# Substitutions in a minibinder against a type-4 uracil-DNA glycosylase

The target is the type-4 uracil-DNA glycosylase of Candidatus Saccharibacteria.

Target sequence: MDEAARLEVLAAEIVAGDICHDLALQATQLVMGDGRADADIVFIGEAPGKNEDLQGKPFVGAAGTFLDEMLAAAQLRRQDVYITNIVKYRPPNNRDPLPEEKRAFWPYLMRQLQIIQPKVVITLGRHSGMAFIPDLAISRDHGNPRWAQFNGLKFLVIPLYHPAAALYNGALRQTLIDDFVRAAQLAAQASA

Starting binder sequence: MIKRVLVRFFDGSQERREIEIPSNDAVTEKMKEVFPKKFPDIQTVYDLEEGSILPLGYEFENQ

Modelled complex:
């Protein structure tokens, strides 16, 4: 069974298992992820927003538009990477996910990573970054890789500012682009 | 060796621990022993000295 089919089975398991029932009732649909199922680079945000919920795809609002610019700067497209979130249903009114919601989805995120086998995981924003790097200070640590191991899988975790930050702070625009270009180079080197 | 780690729980709380690990080759097995599968609230264990994320005992269920 190929990676794309295994991700579809995993998404069906989340729905059939009624993971986070109260979120599932209020969301339009599960937002599992989007992109190449065997990608070297996986982006991880915190949770879907309104546009993502309606379209069933991660990062399709204004922050997603800038993510596309970051990808283009490294000569990549969305179909060359994989994009997902820790929590895969939109929380009501875009509130932050609750601890029990993150707990419920975390094993499924780890199973996504096991299926995809990425070389580099990029966290988008401090909330997803702190899930991997507990002492994260985003202004200090952005772009700086950390090794991670999980059940025989080994990958780099690279925390970035959230792409939405570039919409409100133009100084961060180039920082995000530079950080991602470096992360993409690390992924290409690891694939050799 | 002794690893100084930061344990992060899903509620965002954190605690420091020290874990004695016999060798680098034993890291994965020692982590499974100290943090067994199904520990309910632990999200991440982070090595403060190396700046790396240590493996937890999550095992992927086979089909």
């Amino acid at each position: 069974m190929d990676e794309a089919a295994r991700l579809e089975v995993l998404a069906a398991e989340i729905v059939a298992g009624d993971i986070c029932h109260d979120l599932a009732l209020q969301a339009t649909q599960l937002v599992m992820g989007d992109g190449r199922a065997d990608a070297d680079i996986v982006f991880i945000g915190e949770a879907p927003g309104k546009n993502e919920d309606l379209q069933g795809k991660p990062f399709v609002g204004a922050a997603g538009t800038f993510l596309d610019e970051m990808l283009a700067a490294a000569q990549l497209r969305r179909q060359d990477v994989y994009i997902t979130n820790i929590v895969k249903y939109r929380p009501p009114n875009n509130r932050d996910p609750l601890p029990e919601e993150k707990r419920a989805f975390w094993p499924y995120l780890m199973r996504q990573l096991q299926i995809i086998q990425p070389k580099v995981v990029i966290t988008l924003g401090r909330h997803s970054g702190m899930a991997f790097i507990p002492d994260l200070a985003i202004s200090r640590d952005h772009g700086n890789p950390r090794w991670a191991q999980f059940n025989g899988l080994k990958f780099l975790v690279i925390p970035l500012y959230h792409p939405a930050a570039a919409l409100y702070n133009g100084a961060l625009r180039q920082t995000l682009i530079d950080d991602f270009v470096r992360a993409a180079q690390l992924a290409a080197q690891a694939s050799a | 060796m002794i690893k100084r780690v930061l344990v992060r729980f899903f509620d965002g709380s954190q605690e420091r621990r020290e874990i004695e690990i016999p060798s680098n080759d034993a890291v994965t097995e020692k982590m499974k022993e100290v943090f067994p599968k199904k520990f309910p609230d632990i999200q991440t264990v982070y090595d403060l000295e190396e700046g790396s994320i240590l493996p937890l005992g999550y095992e992927f269920e086979n089909q």

Every structure, and the effect of every sequence change, is inferred from computation rather than measured.

## D41N and Q43G

Together, D41N and Q43G are predicted to be highly damaging. In the starting binder, our first parent, loop residue D41 forms a salt bridge with target R103, while Q43 on strand 3 rests against target W106 and A131. The mutant cannot be placed reliably on the target, perhaps because asparagine removes the charge and glycine weakens the strand.

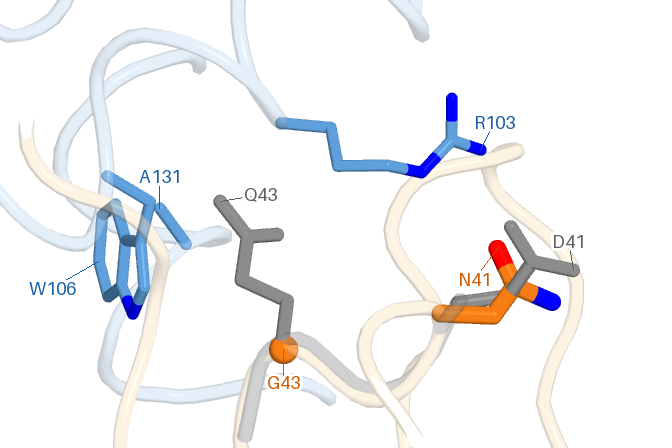
Q43G and D41N on the parent's pose, with old side chains gray, new ones orange, and target R103, W106 and A131 blue. Throughout, dashed lines are the polar contacts of just the one model drawn; the discussion ignores those that don't recur across predictions.

## F60P and E61D

Predicted binding is improved by F60P with E61D, and this mutant becomes the parent. Proline gives up the loop's contact between F60 and target R111, and position 61 has no lasting partner before or after. The contacts do not explain the gain.

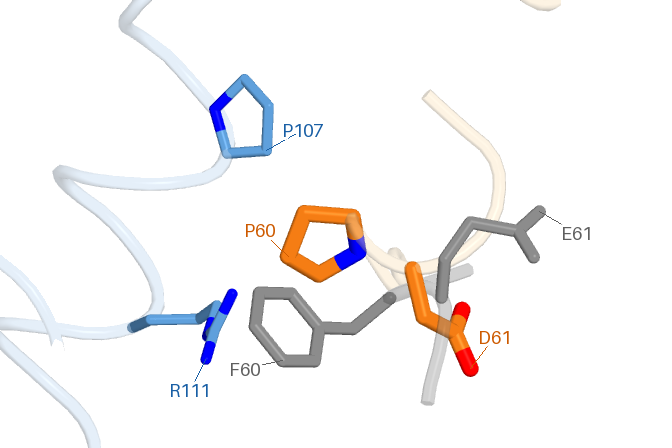
F60P and E61D near target P107 and R111, with the old binder overlaid on the new pose.

## F10M and D41A

F10M with D41A brings a large predicted loss. The parent's loop residue F10 lies against target K102, R103 and W106. Flexible methionine may replace that flat ring poorly, and alanine cannot keep the salt bridge to R103. No dependable pose emerges, and either change could be responsible.

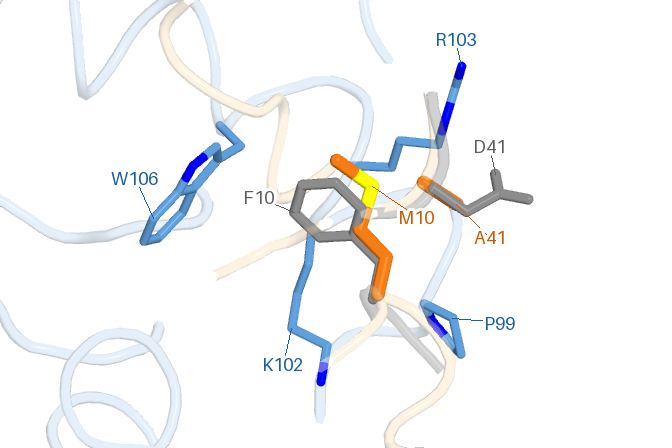
F10M and D41A on the parent's pose, beside target K102, R103 and W106.

## F10R, Q14I and T44Q

With F10R, Q14I and T44Q, predicted affinity decreases sharply and the pose is uncertain. Arginine would bring positive charge beside target K102 and R103. The parent's Q14 (strand 2) and T44 (strand 3) hydrogen-bond to the target backbone at P134 and A131, respectively. Isoleucine's side chain cannot do this, and glutamine may be too long to replace threonine.

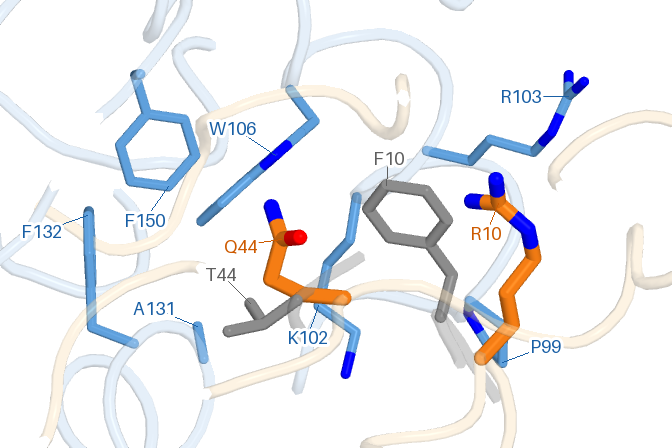
F10R and T44Q on the parent's pose, with target K102, R103, W106, A131 and F132.

## F10Q and S52W

The F10Q, S52W mutant is predicted to bind far worse, with no trustworthy placement. Polar glutamine probably covers target W106 less well than phenylalanine does. On strand 4, a bulky tryptophan also replaces the small serine lying against target W147.

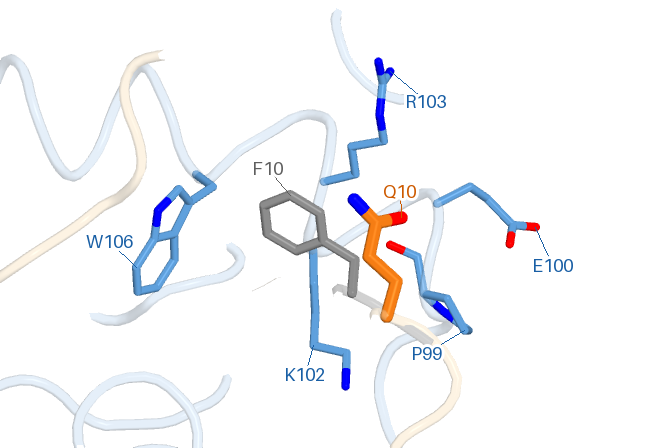
F10Q on the parent's pose, facing target K102, R103 and W106.

## D11Y, Q43F and L48Y

Predicted binding is greatly reduced by D11Y, Q43F and L48Y. In the parent's loops, D11 meets target P99 and L48 grazes target D135, while Q43 sits against target W106 and A131. The added rings may crowd these sites, though the mutant's pose is too doubtful to tell.

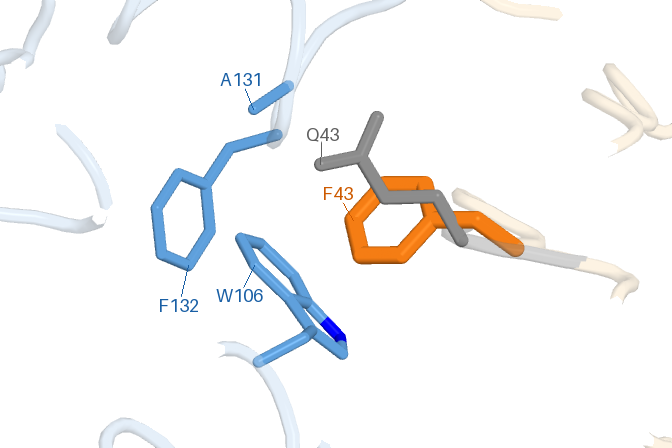
Q43F on the parent's pose, near target W106, A131 and F132.

## F10Y and Q14W

F10Y with Q14W is predicted to be very damaging and yields no reliable complex. Tyrosine adds only a hydroxyl to the ring facing target W106, whereas tryptophan may disrupt the hydrogen bond from position 14 to target P134. Their effects cannot be separated.

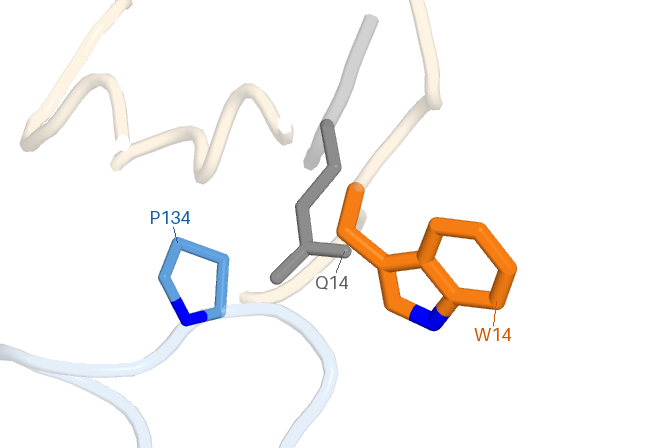
Q14W on the parent's pose, next to target P134.

## R8M and G51W

A large predicted loss follows R8M and G51W. On the parent's strand 1, R8 hydrogen-bonds to the backbone of target M130, despite the like charge of target K102 nearby. Methionine would remove both the repulsion and the bond. Tryptophan may also fit badly on strand 4, where G51 skims target R146 and W147, but the new contacts are unresolved.

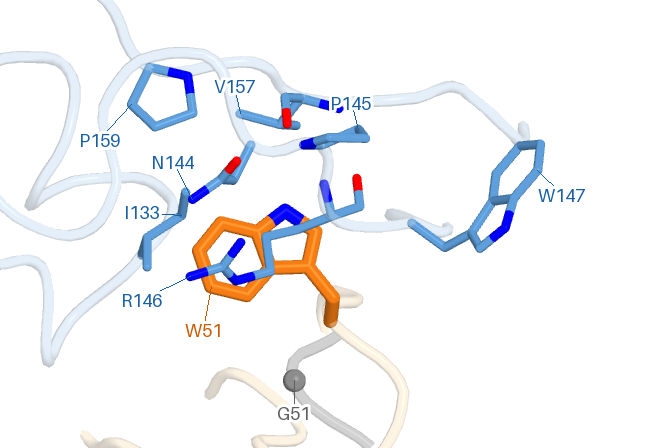
G51W on the parent's pose, among target I133, R146, W147 and V157.

## L6R, D41G and Y46W

Predicted affinity decreases steeply with L6R, D41G and Y46W, leaving no credible pose. The parent's L6 (strand 1) and Y46 (strand 3) both cover target P134 and D135, and Y46 hydrogen-bonds to target R146. Larger replacements may upset this fit, while glycine forfeits the salt bridge to target R103.

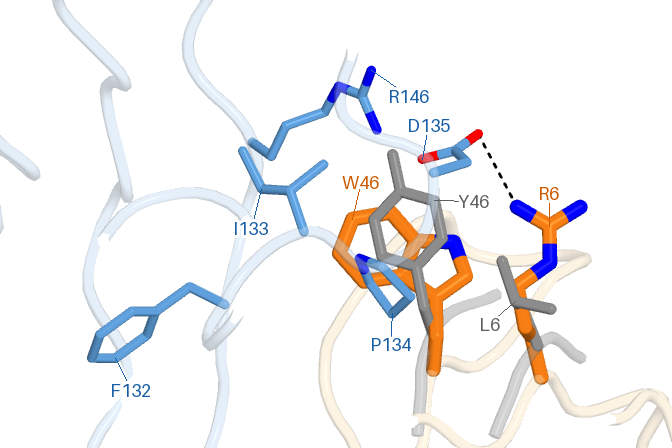
Y46W and L6R with target I133, P134, D135 and R146.

## F10H and Q14L

Carrying F10H and Q14L, the mutant is predicted to bind much worse. Its placement is unclear, but histidine would offer target W106 a smaller, more polar ring, and leucine lacks the amide that bonds to the backbone of target P134.

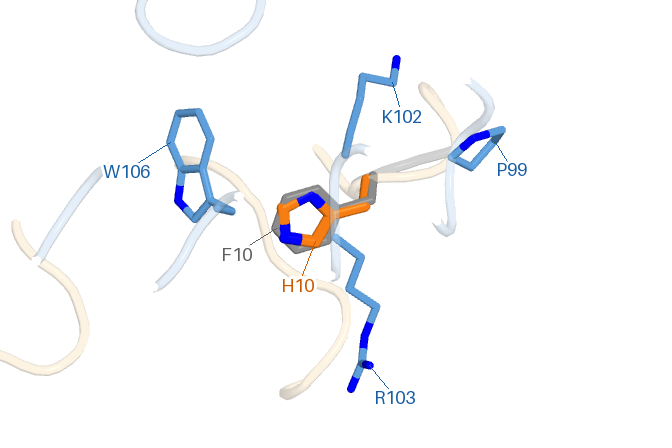
F10H on the parent's pose, beside target K102, R103 and W106.

## R8A and Y46F

R8A with Y46F strongly reduces predicted binding. Alanine no longer reaches target M130 or P134. F46 still lies on target I133 and P134 but, without a hydroxyl, loses the hydrogen bond to R146. Neighboring contacts also slip, and a new salt bridge from binder R16 to target D135 apparently cannot compensate.

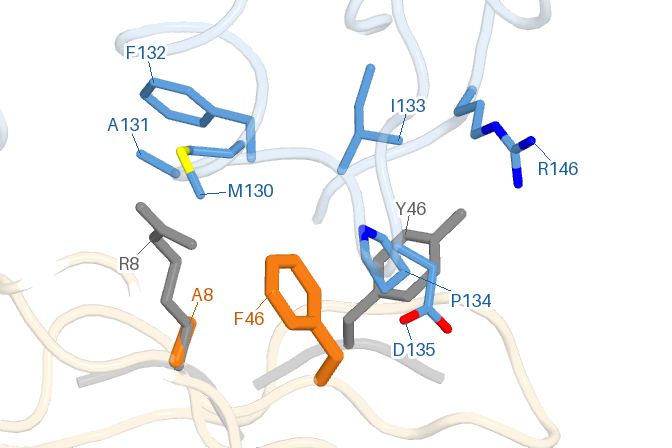
Y46F and R8A with target M130, I133, P134 and R146.

## Q14R, S52T and P55L

Q14R, S52T and P55L are predicted to be advantageous, and all pass into the new parent. R14 keeps the hydrogen bond to target P134, and T52 stays against target W147. Position 55 releases target Q149, while its strand 4 neighbor L56 now settles on target M110, F132 and F150. Removing proline may free the strand to reach this hydrophobic patch, although no substitution is tested alone.

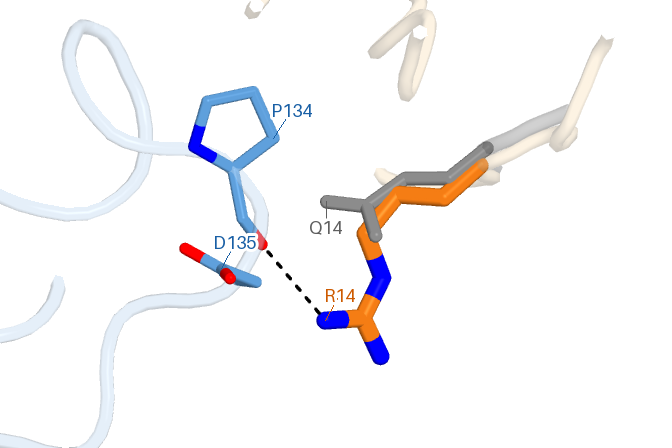
Q14R beside target P134 and D135.

## P40G and G51K

Predicted affinity increases with P40G and G51K, so both are carried forward. Local contacts change little: loop position 40 keeps its backbone hydrogen bond to target R103, and K51 only brushes target R146 and W147. Elsewhere, the binder gains a backbone hydrogen bond from G57 to target W106 and packing from Y58 to target F150. These may outweigh lost contacts with target P99 and K102.

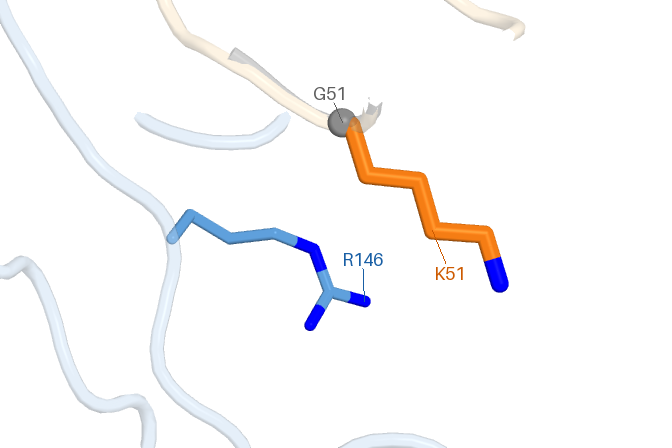
G51K near target R146.

## L54Q, L56F and Y58M

Predicted binding is essentially unchanged by L54Q, L56F and Y58M, and the parent is retained. Q54 on strand 4 gains a hydrogen bond to target Q149. F56 leaves the hydrophobic patch and bonds through its backbone to target W106. In the following loop, M58 keeps target R111 and F150 but loses P107 and M110. Gains and losses seem to cancel.

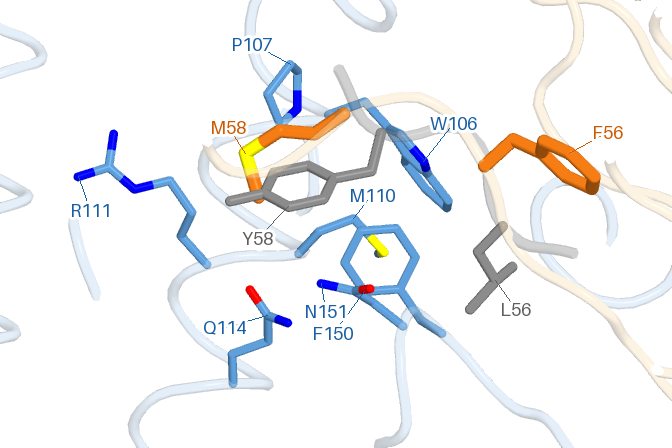
Y58M and L56F with target W106, P107, M110, R111 and F150.

## F10T, T44N and L56A

F10T, T44N and L56A produce a large predicted loss. T10 no longer covers target R103 and W106, and A56 abandons target M110, F132 and F150. N44 hydrogen-bonds to the target backbone at both A131 and F132 but stops packing against F132. The extra bond appears a poor trade for so much nonpolar contact.

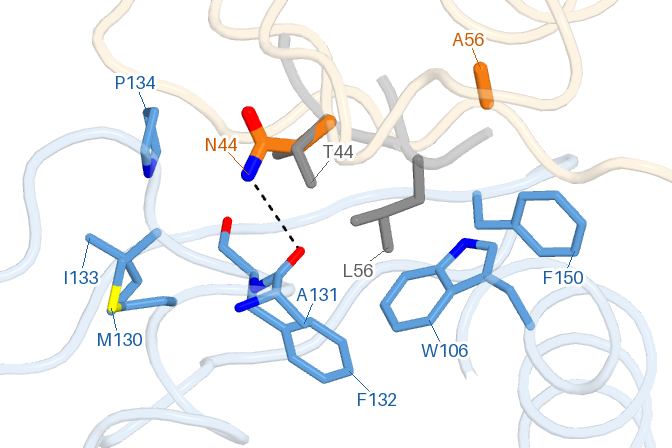
T44N and L56A with target W106, A131, F132, P134 and F150.

## G40Y, Q43I and Y46A

The G40Y, Q43I, Y46A mutant is predicted to bind far worse. Y40 and I43 preserve the parent's contacts, but A46 holds only target P134, losing I133, D135 and R146. Binder T44 also loses its hydrogen bond to target A131. Removing Y46 is thus the likeliest cause, though it is not isolated.

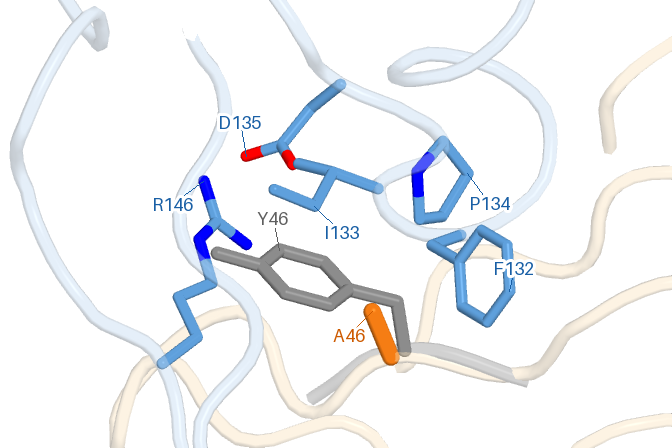
Y46A facing target I133, P134, D135 and R146.

## What this target wants from a binder

The best design carries Q14R, P40G, G51K, S52T, P55L, F60P and E61D. It is predicted to bind far better than the starting binder, with a confidently modelled interface.

Final binder sequence: MIKRVLVRFFDGSRERREIEIPSNDAVTEKMKEVFPKKFGDIQTVYDLEEKTILLLGYEPDNQ

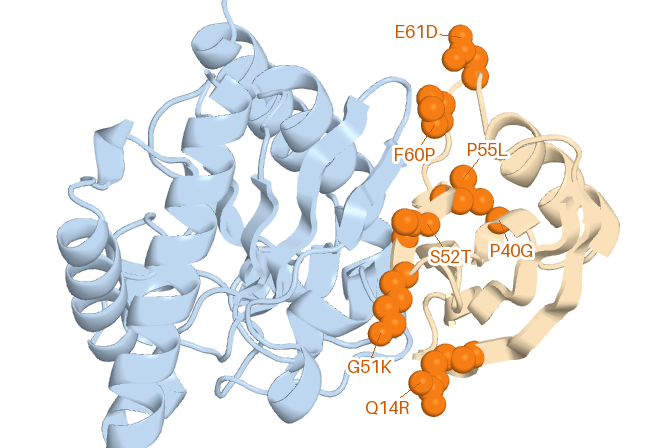
The whole final complex, with the target pale blue, the binder pale orange and the substituted side chains as orange spheres.

The predictions favor a binder sheet that covers the target from M130 to D135. It uses a hydrophobic L6, a long R8, a compact hydrogen-bonding T44, and a donor such as glutamine or arginine at position 14. Y46 supplies both a ring for packing and a hydroxyl for target R146.

At the target helix bearing R103 and W106, the favored binder residues are a nonpolar aromatic F10, an acidic D41 and a side chain like Q43 that rests against W106. On strand 4, binder I53 pairs its backbone with target W147 and Q149 and packs against F132, A148 and V157. Aliphatic L56 and aromatic Y58 extend the binder's cover over target M110 and F150.

The predictions disfavor replacing binder F10, neutralizing D41, shortening R8 or Y46, and making position 14 hydrophobic. Each of these changes comes with other substitutions, so the warnings rest on recurring patterns rather than isolated effects.